Client: The target is a Rad60/SUMO-like domain-containing protein from Caenorhabditis, with this sequence: MSKVEVVEEPRKLAVRVIKQNHLEIHYFIKPNTPMRLLKRQFARELAMDINKLCFLFGEHFVAFNDTAEKMGLRNLDVIRVFEIAVEQPGVYGVVQKRRTAE

The starting minibinder is: QKKKKKMSLEELKKEAQKVLKNSFSDDDLVGLKIHRKGGKIEWFFPSNGNSPEVKKKRKKIAKILQSASNVSIEEIIEILLEAL

Predicted structure:
Amino acid sequence: MSKVEVVEEPRKLAVRVIKQNHLEIHYFIKPNTPMRLLKRQFARELAMDINKLCFLFGEHFVAFNDTAEKMGLRNLDVIRVFEIAVEQPGVYGVVQKRRTAE
Amino acid sequence: QKKKKKMSLEELKKEAQKVLKNSFSDDDLVGLKIHRKGGKIEWFFPSNGNSPEVKKKRKKIAKILQSASNVSIEEIIEILLEAL
């Protein structure tokens, strides 16, 4: 039956989470695993407040309830992590990571 | 035997699967911590990174991966994806 084909054998995928020069972890997740698990764990390994971090897949900010399936993450795709300065609680810095010229 | 020192990727996947089959629930987050200098790899589990059970599995996986003299990070990822 086609039900099995849906998520099937899924297979987990490896997502590379990289904060350059600080930490690189490859998480083995299901396509429907909430990204908050990954974000929280990565922040914990950095010993940093998650509110000080920005997780990006391409130009997409990774939200707590995103999943690999919803975001279109594929095996071995990279999520880049940056400290972001935002004038918000949580000590975000004002660090521009987007260079979208338009 | 040569097989123990030069296991094929498929053999490595099967051995890893034997170690890791049913070891983690869907709620467990498993990952590889990669040290860029030297390529050192560490296992970790968010909930109990050094429990006796985790250490035992890490040792078994390390032995399996050591039986292949040139396992790349990408190959390790493939092996673990099949096993997890």

How does it sit?

Consultant: All structures and binding changes here are computed, and none is confirmed by measurement. The binder's first strand pairs with a target strand, its Val30, Leu32 and Ile34 making backbone hydrogen bonds to target Phe28, His26 and Glu24. Binder Leu29 packs against target Tyr27, Leu37 and Gln41. Ile77, Leu80 and Leu81 in the binder's third helix, followed by Leu84, cover the area around target His26 and Phe28. Salt bridges link binder Asp26, Lys33 and Arg36 to target Lys30, Glu45 and Glu24, respectively.

Client: Each mutant is compared with the best design so far, its parent. What does Leu81Arg do?

Consultant: It is a comparable predicted binder, so the parent stays. Arginine keeps leucine's packing on target Lys12, Leu13 and Phe28 and adds a hydrogen bond to the Lys12 backbone. It loses target Ala14, while binder Ile77 leaves target Leu76. The gains and losses may cancel.

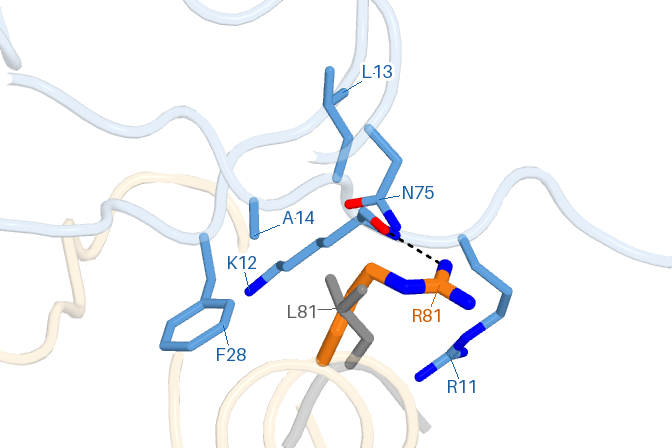
Leu81Arg near target Lys12, Leu13, Ala14 and Phe28, with the old side chain gray, the new one orange and target residues blue. The close-ups each come from a single predicted structure, whose polar contacts are dashed; the text follows the consensus of the predictions, so the two can differ.

Client: What about Leu32Asp with Arg36Asn?

Consultant: That mutant is a far poorer predicted binder, and no reliable pose emerges. In the parent, Leu32 lies against target Phe28 and Arg36 pairs with target Glu24. Aspartate would bring charge to an aromatic surface, and asparagine cannot form a salt bridge, so either could be responsible.

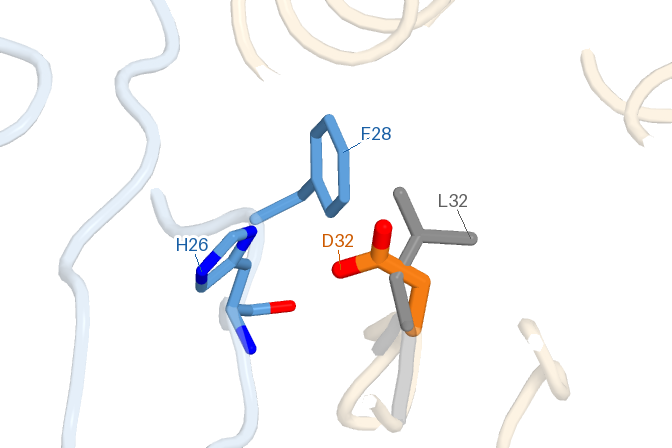
Leu32Asp with target His26 and Phe28.

Client: And Lys33Pro plus Leu81Trp?

Consultant: This is a much poorer predicted binder, with no trustworthy placement on the target. Lys33 normally touches target Leu23, Ile25 and Glu45. Proline removes its charge and tends to disrupt strands, while tryptophan may crowd Leu81's spot beside target Phe28. Their effects cannot be separated.

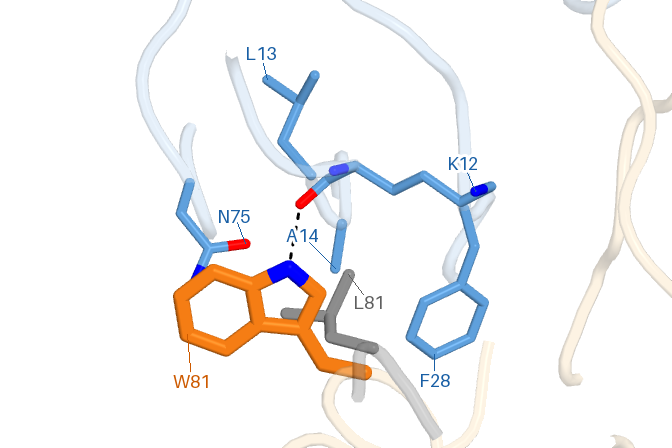
Leu81Trp with target Lys12, Leu13, Ala14 and Phe28.

Client: How does Leu80Gln fare?

Consultant: It is a far poorer predicted binder. Glutamine still reaches target Phe28 from the third helix, but a polar amide probably suits that ring less than leucine does. Binder Arg36 also loses its salt bridge to target Glu24.

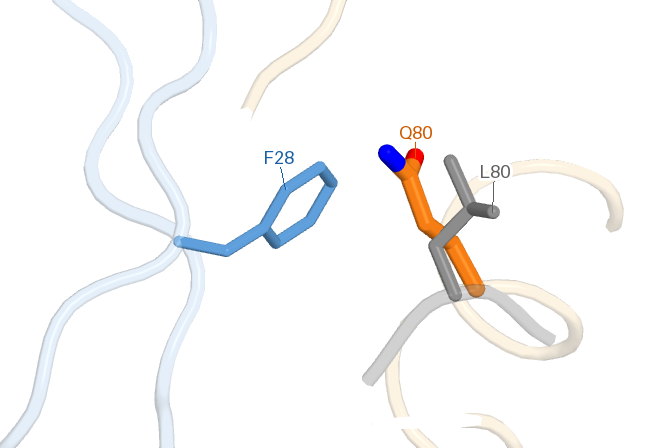
Leu80Gln beside target Phe28.

Client: What happens with Ser25Lys and Phe44Arg together?

Consultant: The mutant is a better predicted binder and becomes the parent, carrying both swaps forward. Binder loop position 25 has no steady target contact before or after. In the second strand, Phe44 packs on target Gln41, whereas Arg44 has no consistent partner. These contacts don't explain the gain, and neither swap can be credited alone.

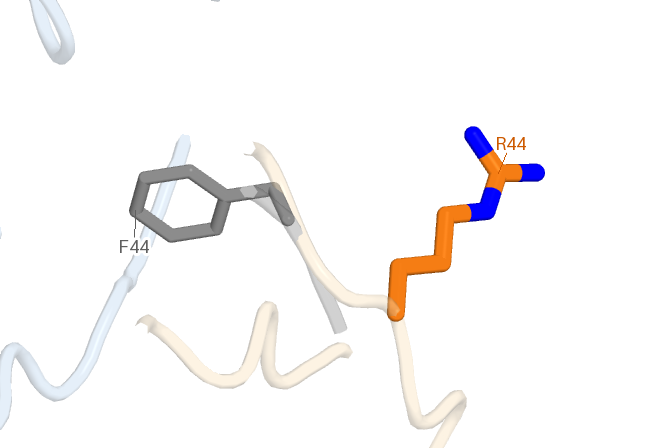
Phe44Arg, with the old binder laid onto the new pose and no target residue close enough to draw.

Client: What does Lys33Ile do to that parent?

Consultant: It gives a poorer predicted binder. Lysine lies across target Leu23 and Ile25 and pairs its charge with Glu45. Isoleucine instead bonds to the target's His26 backbone and packs on Phe28. Those are Leu32's usual partners, which suggests the strand has slipped along the target.

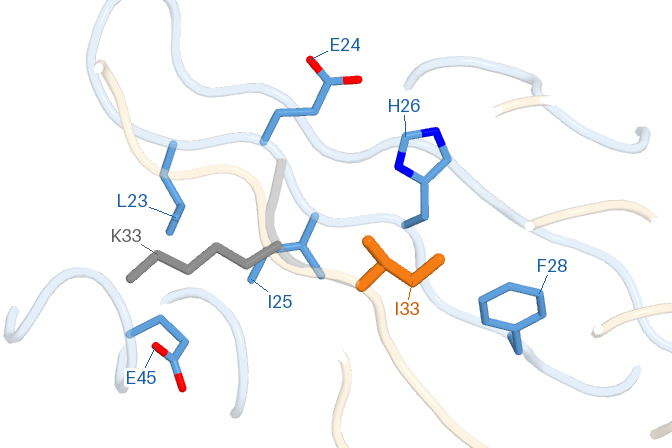
Lys33Ile with target Leu23, Ile25, His26, Phe28 and Glu45.

Client: And Leu32Phe?

Consultant: A much poorer predicted binder results. The backbone bond to target His26 and the packing on Phe28 both persist, but binder Pro46 loses target Gln41. The larger ring may disturb how the binder seats, though the contacts say little about so large a drop.

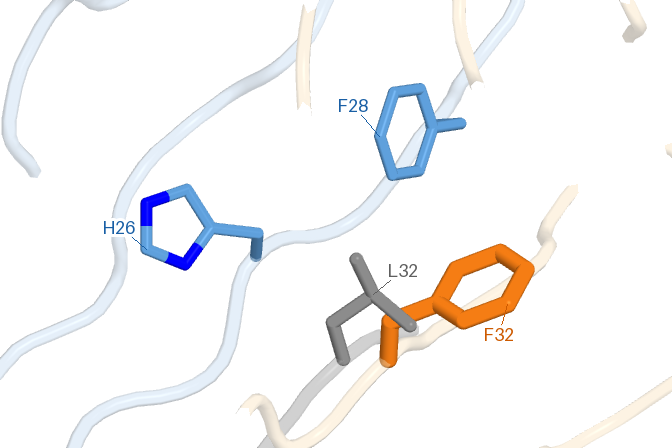
Leu32Phe with target His26 and Phe28.

Client: How about Ile34Ala?

Consultant: It is a poorer predicted binder. Alanine keeps the backbone bond and packing with target Glu24 but no longer reaches His26. Binder Trp43 now touches that histidine, apparently without making up for isoleucine's branched side chain.

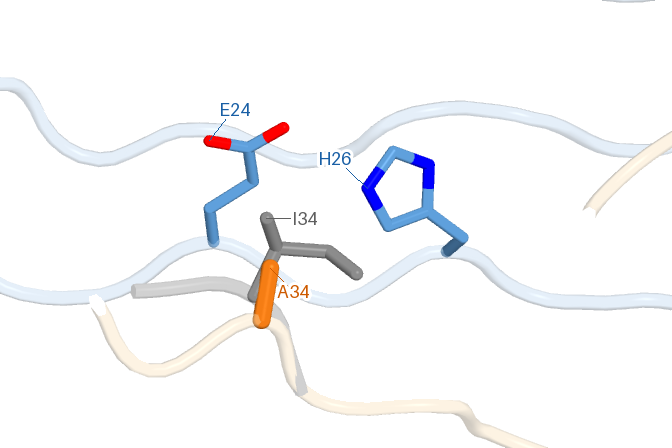
Ile34Ala with target Glu24 and His26.

Client: What comes of Val30Gln with Gly31Ala?

Consultant: Together they make a far poorer predicted binder. Gln30 keeps valine's backbone bond to target Phe28 and adds packing there. Gly31 only grazes target Ile25, His26 and Tyr27, while alanine rests against Tyr27. Binder Pro46 loses target Gln41. The extra bulk may hinder strand pairing, but either swap could be the cause.

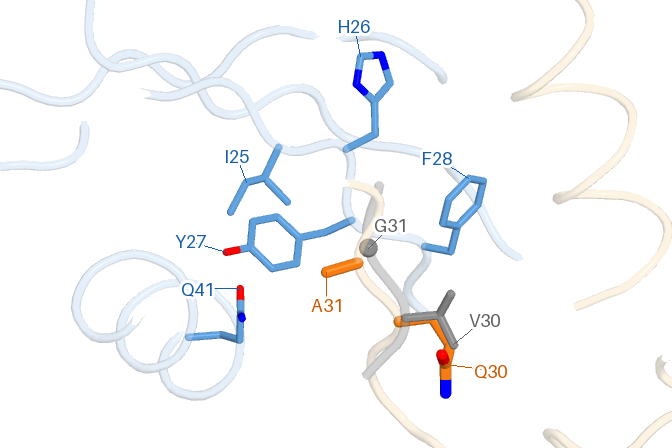
Val30Gln and Gly31Ala with target Ile25, His26, Tyr27 and Phe28.

Client: And Leu29Trp with Lys33Tyr?

Consultant: This mutant is a much poorer predicted binder. Tryptophan meets the same target residues as leucine: Tyr27, Leu37 and Gln41. Tyrosine keeps target Leu23 and Ile25 but gives up the Glu45 salt bridge, and binder Pro46 again leaves target Gln41. Crowding, the lost charge or both may be to blame.

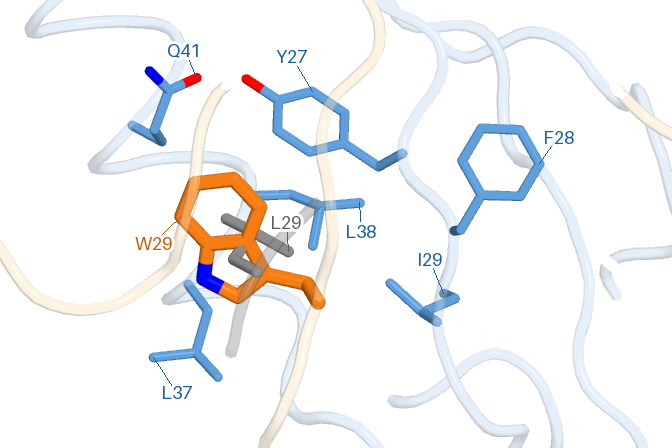
Leu29Trp with target Tyr27, Leu37 and Gln41.

Client: What does Glu78Met do?

Consultant: It yields a far better predicted binder, which becomes the parent. Neither side chain at this third-helix position steadily touches the target, so direct contacts don't explain it. Methionine may help the helix settle, but that is conjecture. In this parent's model, binder Phe24 and Lys25 bond to the backbone of target Lys12 and Lys30, and binder Asp28 pairs with Lys30. Binder Lys33 no longer has its salt bridge.

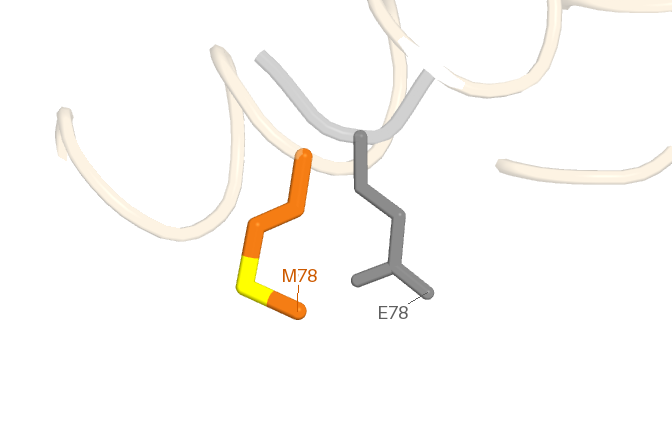
Glu78Met, with no target residue close enough to draw.

Client: How does Lys6Asn with Gly31Ala compare?

Consultant: It is a far poorer predicted binder. Binder position 6, in a loop, has no steady target contact either way, while Ala31 again presses on target Tyr27. Binder Lys33 regains target Glu45 and Ile34 regains its backbone bond, but the polar links from binder Phe24, Lys25 and Asp28 disappear. Alanine is the likelier cause, although it is not isolated.

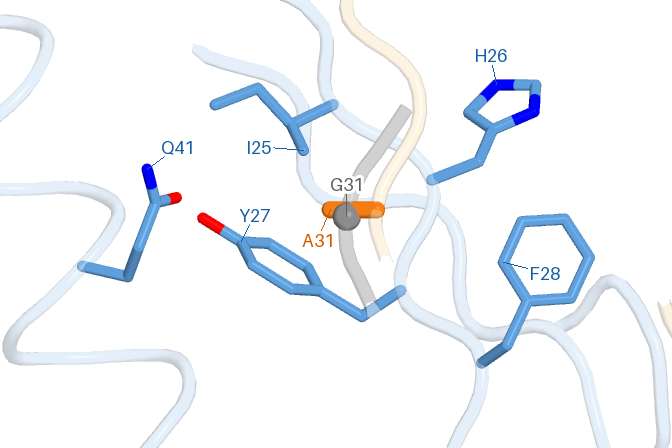
Gly31Ala with target Ile25, His26, Tyr27 and Gln41.

Client: What about Val30Gln alone?

Consultant: By itself it makes a much poorer predicted binder, without a dependable pose. In this parent, valine both bonds to the backbone of target Phe28 and packs against that residue. Valine is compact and favors strands, so the longer, polar glutamine plausibly weakens the pairing.

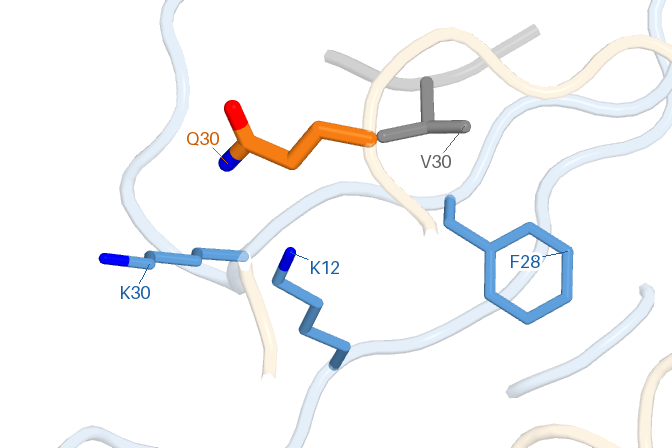
Val30Gln with target Lys12, Phe28 and Lys30.

Client: And Ile77Thr?

Consultant: That is a poorer predicted binder. Threonine keeps isoleucine's packing on target His26 and Phe28, adds Leu76 and hydrogen-bonds to His26. Some polar links appear elsewhere, including binder Lys33 to target Glu45, but binder Lys25 loses target Lys30, and Pro46 loses target Ile25 and Gln41. A fuller nonpolar side chain seems more useful here than the hydrogen bond.

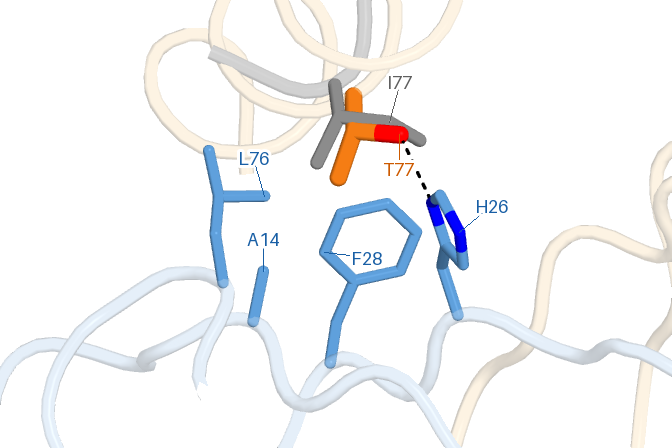
Ile77Thr with target Ala14, His26, Phe28 and Leu76.

Client: What happens when Val30Gln comes with Ile73Thr?

Consultant: The result is a far poorer predicted binder. Gln30 retains the backbone bond to target Phe28 but not the packing. In the third helix, Ile73 just brushes target His26, and threonine has no steady contact. The pose shifts, and binder Phe24, Lys25 and Asp28 lose their polar links. Val30Gln is costly alone, so threonine's share is unclear.

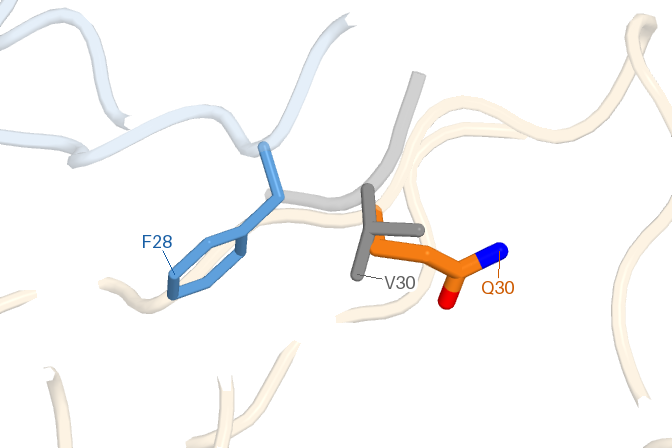
Val30Gln beside target Phe28.

Client: How does Leu84Lys fare?

Consultant: It is a much poorer predicted binder. The terminal leucine packs on target Phe28 and bonds to the Lys12 backbone, and lysine trades both for a salt bridge with target Glu9. Binder Ile34 regains target Glu24, but the links from binder Phe24, Lys25 and Asp28 go, and binder Arg36 approaches the like-charged target Arg16. The salt bridge appears a poor substitute for covering Phe28.

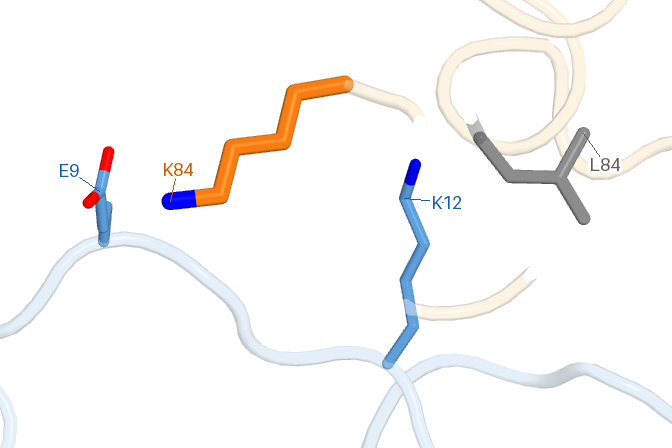
Leu84Lys with target Glu9 and Lys12, the old binder laid onto the new pose.

Client: And Val30Gln with Lys33Ile?

Consultant: This pairing is a far poorer predicted binder. Gln30 keeps valine's contacts with target Phe28, but Ile33 only skims target Glu24 and Ile25, where lysine packs on Leu23 and Ile25. Binder Lys25 loses target Lys30, and Pro46 loses target Ile25 and Glu45. Each swap is unfavorable alone, so both may contribute.

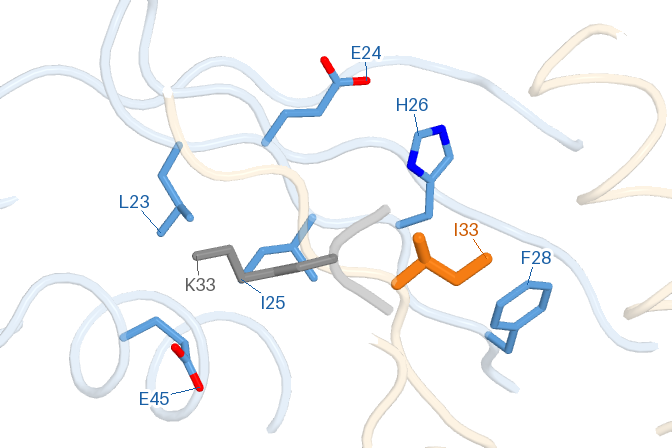
Lys33Ile with target Leu23, Glu24, Ile25 and Glu45.

Client: Which design comes out best overall?

Consultant: The one carrying Ser25Lys, Phe44Arg and Glu78Met. It is a far better predicted binder than the start, with a confidently modelled interface in which binder Arg44 now pairs with target Glu45. Its sequence is: QKKKKKMSLEELKKEAQKVLKNSFKDDDLVGLKIHRKGGKIEWRFPSNGNSPEVKKKRKKIAKILQSASNVSIEEIIMILLEAL

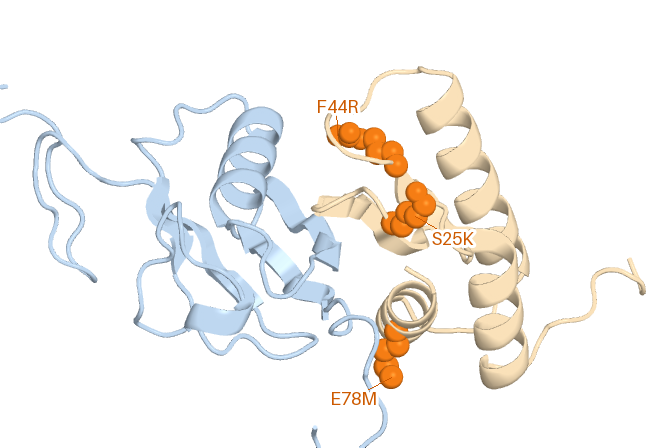
The final complex, with the target pale blue, the binder pale orange and side chains that differ from the start as orange spheres.

Client: So what does this target want from a binder?

Consultant: The predictions favor a strand paired with the backbone of target His26 and Phe28, surrounded by aliphatic side chains. Binder Val30, Leu32, Ile77, Leu80 and Leu84 converge on target Phe28, and polar or charged replacements fare worse, as does an aromatic ring at 32. Position 81 is more forgiving, accepting leucine or arginine. Binder Ile34 seems to need its bulk to reach target His26.

On the strand's other face, they favor binder Lys33 over isoleucine against target Leu23 and Ile25. Leu29 against target Tyr27 and Leu37, and Gly31 beside it, are best kept, though that evidence comes from paired swaps. Around the edges, the best model has binder Asp28 and Arg44 complementing target Lys30 and Glu45.

Avoid trading nonpolar packing for a new hydrogen bond or salt bridge, and be wary of enlarging side chains in the paired strand. Positions without steady target contacts also deserve attention, since the largest predicted gain comes from methionine at one of them, binder position 78.